The target is DIC20_05190, a UPF0235 family protein from an unclassified Candidatus Dependentiae bacterium; the sequence used may be just one domain of it. The site joins a strand-and-loop segment to the face of a helix, and the binder is a nanobody of 124 residues.

Target sequence: MFLIIDVKVMPQSGRQSFQLDKNGQLKCYLTSAPEKGKANQELIKFVAKILKIPQHHIELVSGQTTRLKKLKIFTKLTYEQFLKLVLELIIH

Starting nanobody: QVQLQQSGGGLVQAGGSLRLSCAASGRAASGLLYGWFRQAPGKEREFVGGIIVILGTTTYADSVRGRFTISRDDAKATVYLQMNSLKPEDTAVYYCATLGYPGPVNIPSNYEIWGQGTQVTVSS

Folding the sequences together gives this model.
């Protein structure tokens, strides 16, 4: 019914994207300045766009003022499906 | 119910090889991360290596890099630790573990499901 996602936000990037690093940390590059609130709203909007769900189905559970954020996402997607969508992976 | 069933340990002379197996079932078979850890008596559990399934990427502790190899057989939902050029300091109980969501591969407290442990003893 829902996913809990830990993500490290990287503000002031040239474009919006997700990356999973080799240590297993999910990173989200955002264009906003690092001011609190702006990056949080951009993160929620970006995730909602990728998943094609309403923004209010995404809750920021922790990390309102830090780069390491915890999201609760109301969705039927599995973690694997979520990762494939945000990372734009093609699995053969 | 055992969701990570370990096998393959034992006693081997220095310079020898062993392959550990970690067979996943149930929710563990859908793990996104699999890690190998080891714990010698009187020591804290330490990271050995791990695999990030969706990327196919493996990562190793410096002490085992070049000697140990992690692989996964997707059809069998089984992760392997091939240990070559074994040294007495590799003696420990080895554990596999899995995590069903993204997180740091090298932190034991992040892992949700643990195997029962397998003793590896390397004699001089």
């Amino acid at each position: 019914m829902f996913l809990i996602i830990d993500v490290k936000v990287m503000p002031q990037s040239g474009r919006q994207s997700f990356q999973l690093d080799k240590n297993g940390q999910l990173k989200c590059y955002l264009t906003s300045a690092p001011e609190k609130g702006k990056a949080n709203q951009e993160l929620i909007k970006f995730v909602a766009k990728i998943l094609k769900i309403p923004q209010h189905h995404i809750e920021l559970v922790s990390g309102q003022t830090t780069r390491l954020k915890k999201l609760k996402i109301f969705t039927k997607l599995t973690y694997e499906q979520f990762l494939k969508l945000v990372l734009e992976l093609i699995i053969h | 119910q055992v969701q990570l069933q370990q096998s393959g340990g034992g006693l081997v002379q220095a310079g020898g090889s062993l392959r550990l197996s970690c067979a996943a079932s149930g929710r563990a078979a859908s793990g996104l991360l699999y890690g190998w850890f080891r714990q010698a008596p009187g020591k804290e559990r330490e990271f050995v290596g791990g695999i990030i399934v969706i990327l196919g990427t493996t990562t190793y502790a410096d002490s085992v890099r070049g000697r140990f190899t992690i692989s996964r057989d997707d059809a069998k939902a089984t992760v392997y630790l091939q240990m070559n050029s074994l040294k007495p300091e590799d003696t420990a109980v080895y554990y596999c573990a899995t995590l069903g969501y993204p997180g740091p591969v090298n932190i034991p407290s992040n892992y949700e499901i643990w195997g029962q442990g397998t003793q590896v003893t390397v004699s001089s």

Numbering is sequential along each chain, with no antibody scheme applied. At the outset, the nanobody's CDR3 makes backbone hydrogen bonds to target N23 and G24 and leans on helix residues Y79 and L83. CDR2 meets target L20, K22, L83, K84 and L89, while L32 of CDR1 lies against the helix.

All structures and outcomes here come from computation, and none from experiment. Each step is made on the template, meaning the best design so far, and compared with it.

## Step 1: position 103

Grafting G to A at position 103 onto the starting nanobody improves its predicted grip. This CDR3 residue keeps its backbone hydrogen bond to target G24, and the neighbouring P102 loses contact with target Y79. No new contact explains the gain, though alanine may steady the loop by restricting its backbone. A103 enters the template.

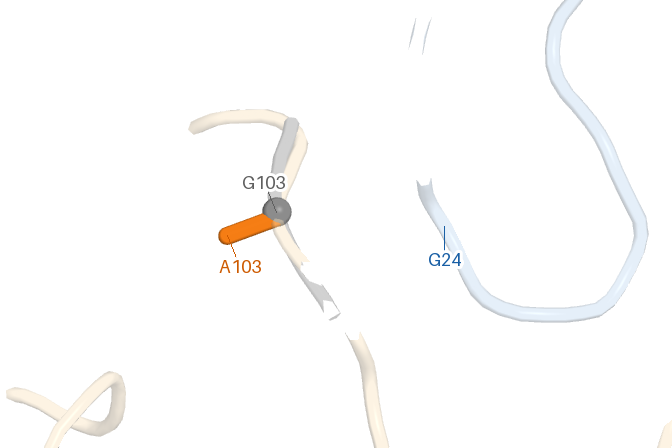
G to A at position 103 beside target G24, with the old side chain gray, the new one orange and target residues blue. Each close-up shows one of several predicted models, with close polar atoms joined by dashes; some don't hold up in repeat predictions, and the text doesn't count them.

## Step 2: positions 55 and 103

Relative to the template, L to G at position 55 with A to P at position 103 makes the predicted interaction far weaker. The variant cannot be placed reliably on the target. Glycine removes the CDR2 side chain that rested on target L20, and proline lacks the amide hydrogen that the bond to G24 may need. Either could be responsible, and the template stands.

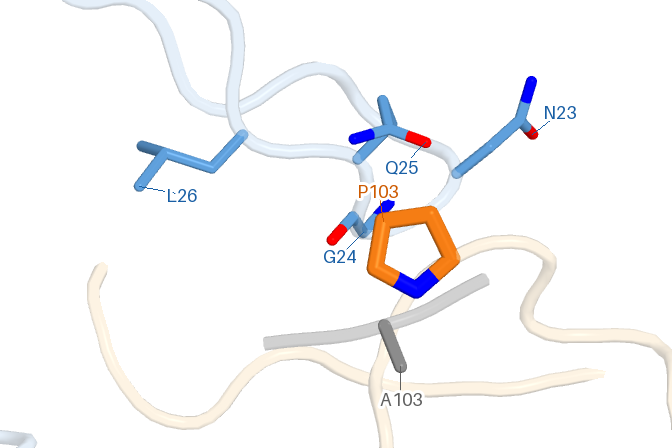
A to P at position 103, laid onto the earlier design's pose, with target N23, G24, Q25 and L26.

## Step 3: positions 101 and 105

Following Y to R at position 101 and V to L at position 105, the nanobody is expected to bind more strongly. Both CDR3 residues keep their partners. Arginine lies against target Y79 as tyrosine did, and leucine retains both the packing and the backbone hydrogen bond with target N23. Arginine can pair well with an aromatic ring, but the contacts neither explain the gain nor divide the credit. Both substitutions carry forward.

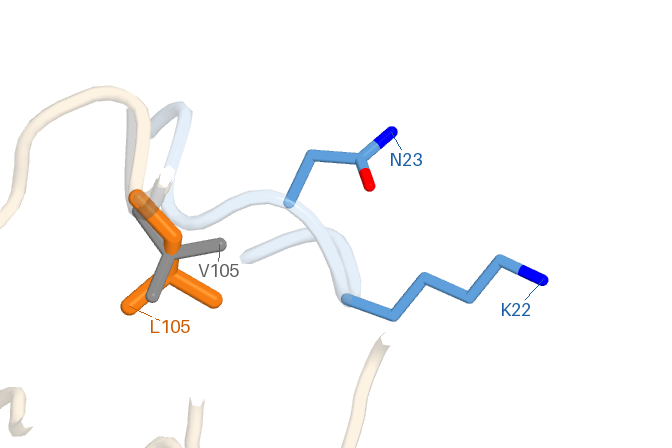
V to L at position 105, with target K22 and N23.

## Step 4: position 102

Predicted binding strength for P to L at position 102 is far lower than for the template. The CDR3 proline sits against target L26 and L83, whereas the leucine variant finds no dependable binding mode. Since leucine is also hydrophobic, the ring's compact shape or its restraint on the backbone is probably what matters. P102 stays.

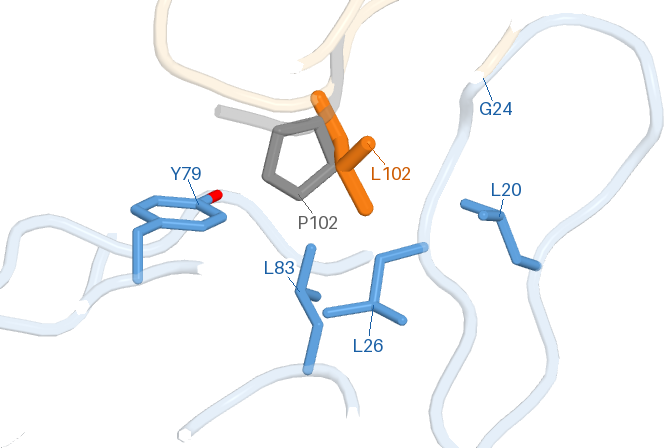
P to L at position 102, among target L20, G24, L26, Y79 and L83.

## Step 5: positions 52 and 100

I to V at position 52, together with G to Q at position 100, seems to help binding in the model. In CDR2, isoleucine touched target K22, and the smaller valine meets both K22 and L20. In CDR3, glutamine lies against target Y79, which glycine only grazed. Binder T57 also gains K22, and L32 trades target E80 for L83. The pair may seat the nanobody more snugly, and both join the template.

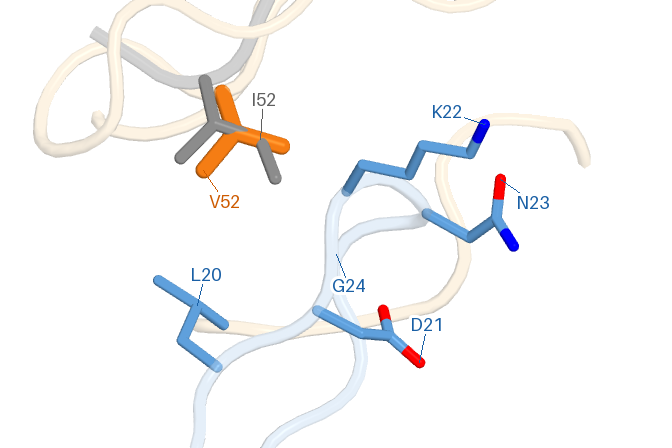
I to V at position 52, beside target L20 through G24.

## Step 6: position 99

Per the model, binding moves downward after L to P at position 99. Neither residue makes a lasting target contact, so the effect is presumably indirect, through the shape of CDR3. Binder P102 shifts from target L26 to Y79, R101 picks up I4, and L32 swaps L83 for E80. The template keeps L99.

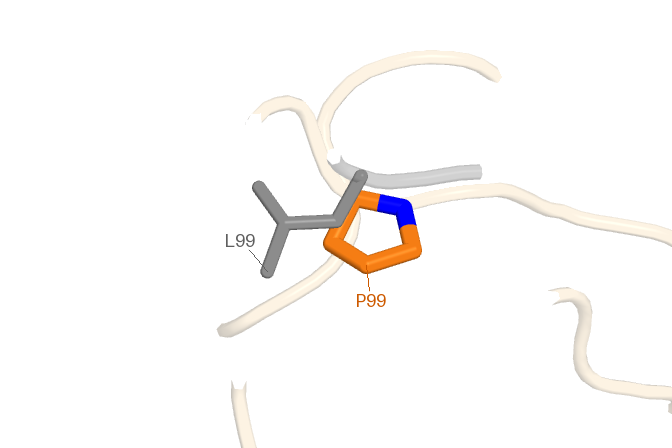
L to P at position 99, with no target residue close enough to be drawn.

## Step 7: positions 33 and 103

Grafting L to W at position 33 and A to S at position 103 onto the template loosens its predicted grip. In CDR1, leucine only brushed target G24, while tryptophan reaches L20, G24 and L83 and hydrogen-bonds to the G24 backbone. Serine preserves the backbone bond at 103.

However, binder V52 and T57 both lose target K22, and L32 moves from L83 to E80, although L55 gains L89. The bulky ring may win its contacts at its neighbours' expense, but serine could contribute too. Neither is kept.

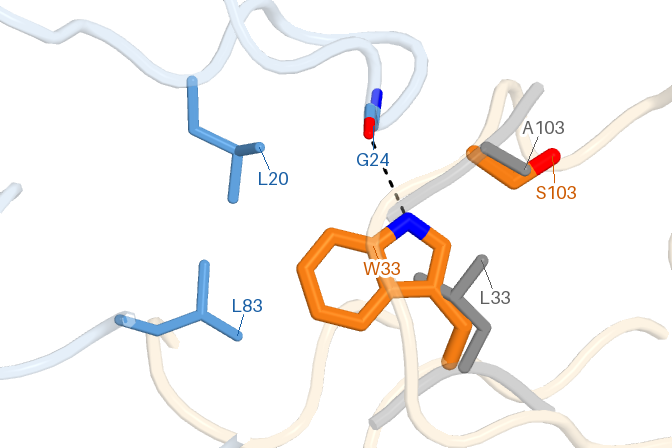
L to W at position 33 and A to S at position 103, with target L20, G24 and L83.

## Step 8: positions 100 and 102

Q to L at position 100 with P to E at position 102 makes the modelled interaction much weaker. No trustworthy complex emerges. In the template, Q100 rests on target Y79 and P102 now nestles among L20, L26 and L83, a poor place for a carboxylate. Step 4 makes the loss of proline the likelier culprit, though L100 is not tested alone. The template is unchanged.

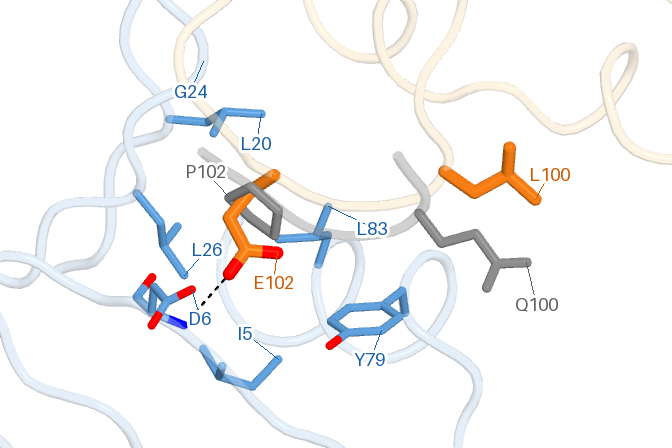
Q to L at position 100 and P to E at position 102, with target residues including L20, L26, Y79 and L83.

## Step 9: position 55

Following L to F at position 55, the nanobody is predicted to bind more weakly. Phenylalanine keeps leucine's contact with target L20 and adds L87 and L89, so the contacts alone do not explain the loss. A rigid ring may fit this hydrophobic patch less comfortably than a flexible aliphatic chain. L55 remains.

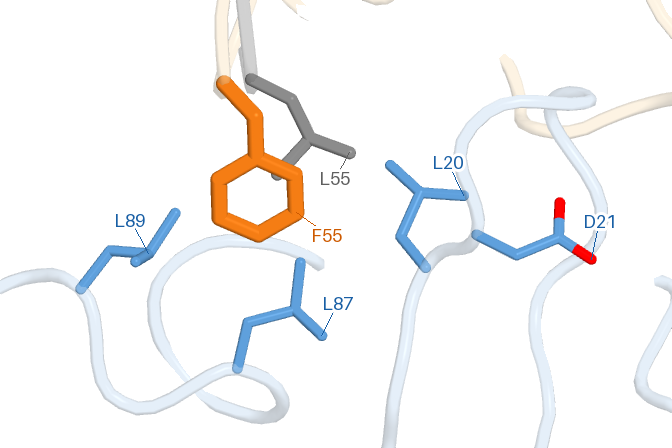
L to F at position 55, with target L20, D21, L87 and L89.

## Step 10: positions 52 and 55

Computed binding strength for V to T at position 52 with L to Y at position 55 falls far below the template's. The model cannot settle on a placement. Both original residues touch target L20, and V52 also meets K22. Each substitution brings a hydroxyl toward that nonpolar surface, which may be costly, and tyrosine adds a ring as well. Both are dropped.

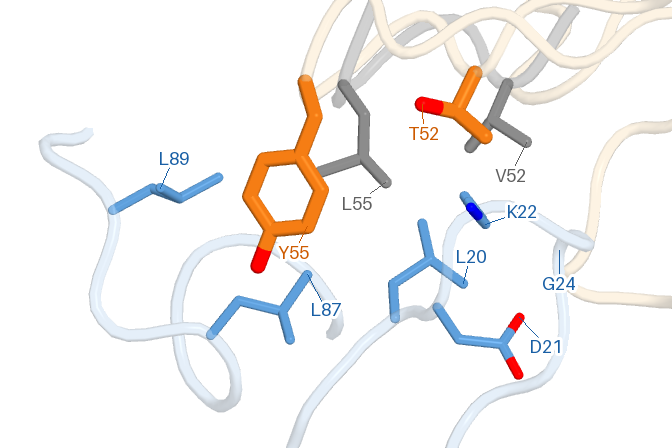
V to T at position 52 and L to Y at position 55, with target residues including L20, K22, L87 and L89.

## Step 11: positions 54 and 103

I to L at position 54, combined with A to T at position 103, appears to hurt predicted binding badly. The CDR2 isoleucine spans target L83, K84 and L89, and leucine lets go of L89. Threonine keeps the bond to G24 but puts a branched side chain beside it. Lost packing or a strained loop could each be the cause, and the template keeps I54 and A103.

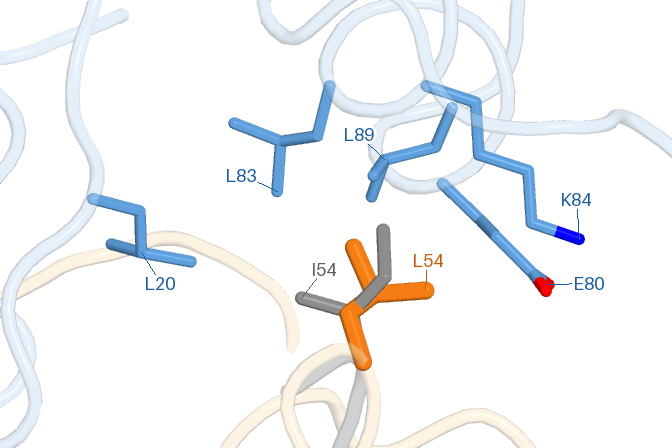
I to L at position 54, with target L20, E80, L83, K84 and L89.

## Step 12: positions 52 and 103

In the model, binding moves sharply downward after V to I at position 52 and A to P at position 103. Proline loses the backbone hydrogen bond to target G24 and only skims N23, G24 and Q25, consistent with its missing amide hydrogen. Isoleucine keeps K22 but exchanges L20 for G24.

Elsewhere, binder T57 loses K22, T59 loses its hydrogen bond to the K22 backbone, and P102 leaves L26, while L32 gains E80. The hold on the target loop seems to slip broadly, and neither substitution is retained.

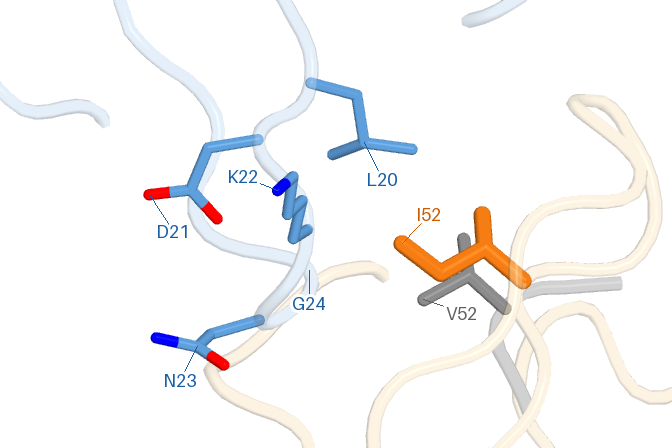
V to I at position 52, near target L20, D21, K22, N23 and G24.

## Step 13: positions 57 and 103

Grafting on T to Y at position 57 and A to L at position 103 weakens the expected grip. In CDR2, tyrosine adds target D21 to threonine's contact with K22. Leucine keeps the G24 bond and reaches D6. Binder R101 gains packing and a hydrogen bond to the backbone of target I4, and L55 gains L89, but V52 loses K22.

The broader footprint does not account for the decline, though leucine against an acidic residue may be a poor match. The template stands.

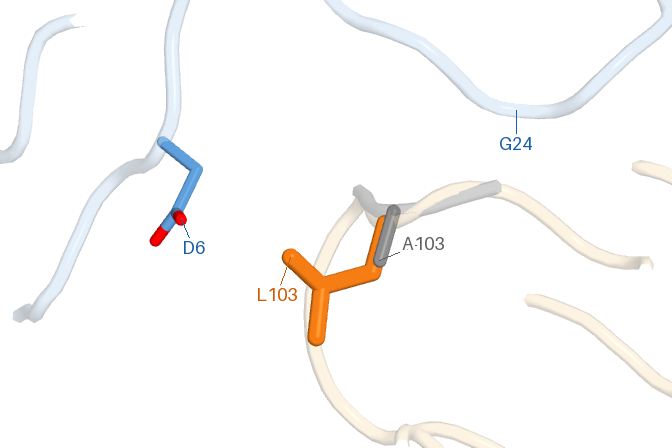
A to L at position 103, with target D6 and G24.

## Step 14: positions 52 and 104

Relative to the template, V to I at position 52 with P to V at position 104 makes the predicted interaction far weaker. Isoleucine again holds target K22 without L20, and binder T57 again loses K22. At 104 in CDR3, proline and valine alike scarcely reach N23 and G24, so any cost there probably lies in loop shape. Both are discarded.

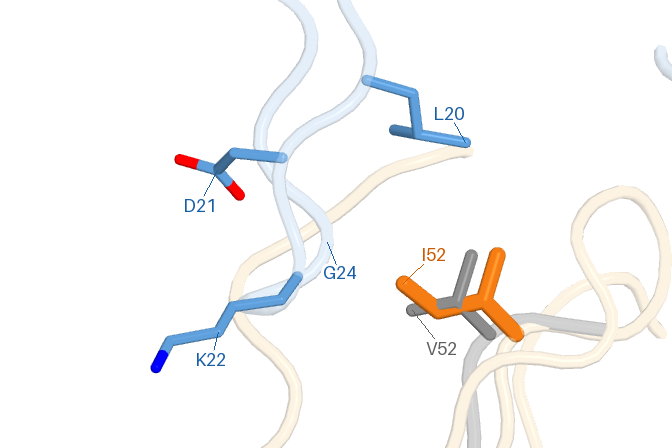
V to I at position 52, with target L20, D21, K22 and G24.

## Step 15: position 59

Following T to Q at position 59, the nanobody is expected to bind about as strongly as before. The CDR2 threonine hydrogen-bonds to the backbone of target K22. Glutamine rests against that residue instead, while binder V52 loses touch with it. The changes may roughly cancel, and T59 stays.

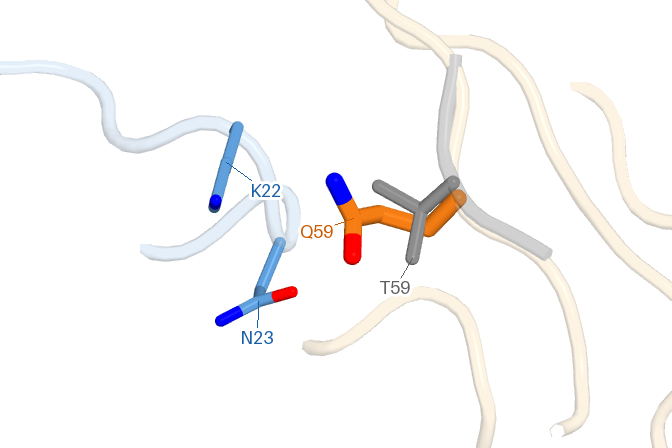
T to Q at position 59, with target K22 and N23.

## Step 16: positions 102 and 104

Modelled binding strength for P to F at position 102 with P to Q at position 104 is far lower than for the template. No convincing binding mode is found. P102 fitted among target L20, L26 and L83, while P104 lay at the fringe of N23 and G24. Removing both rings probably loosens CDR3, and phenylalanine may be too large for its niche. The prolines stay.

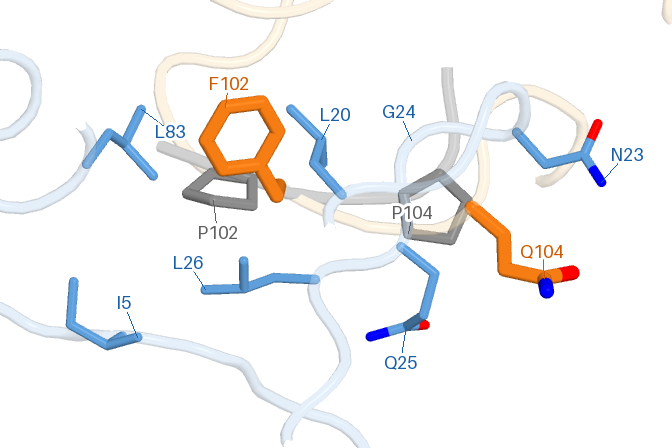
P to F at position 102 and P to Q at position 104, with target residues including L20, N23, G24, L26 and L83.

## Step 17: position 55

L to M at position 55 looks roughly neutral for predicted binding. Methionine lies against target L20 just as leucine does, plausibly because it is similarly sized, nonpolar and flexible. With no clear gain, the template keeps L55.

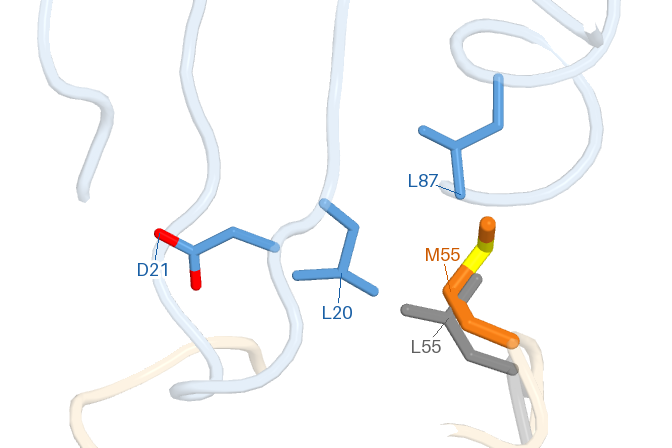
L to M at position 55, with target L20, D21 and L87.

## The final design

The best design is the template from step 5, carrying V52, Q100, R101, A103 and L105. Its interface is modelled with confidence, and it is predicted to bind far better than the starting nanobody.

Final nanobody: QVQLQQSGGGLVQAGGSLRLSCAASGRAASGLLYGWFRQAPGKEREFVGGIVVILGTTTYADSVRGRFTISRDDAKATVYLQMNSLKPEDTAVYYCATLQRPAPLNIPSNYEIWGQGTQVTVSS

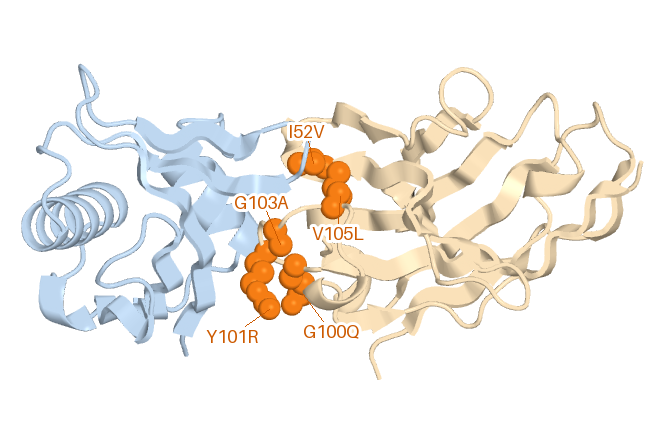
The whole final complex, with the target pale blue, the nanobody pale orange and side chains that differ from the start as orange spheres.

## What this target wants

The predictions favor a binder that hydrogen-bonds to the backbone of the target's K22 to G24 loop and covers the neighbouring leucines with modest nonpolar side chains. In CDR3, that means proline at 102 against target L20, L26 and L83, alanine at 103 bonded to G24, and leucine at 105 on N23. Q100 and R101 supply long side chains against target Y79, though these two, like V52 and L105, were only gained in pairs.

In CDR2, the predictions favor V52 between target L20 and K22, I54 across L83, K84 and L89, and leucine or methionine at 55 on L20. T57 and T59 hold K22, with glutamine tolerated at 59. L32 of CDR1 completes the cover of target L83.

They argue against replacing P102, introducing proline at 99 or 103, or placing an aromatic ring at 55. On the weaker evidence of paired substitutions, they also disfavor replacing P104, going beyond alanine at 103, and bringing hydroxyls up to target L20. Bulk deserves particular caution, since the variants with W33, F55 or Y57 all reach more of the target and are all predicted to bind less well.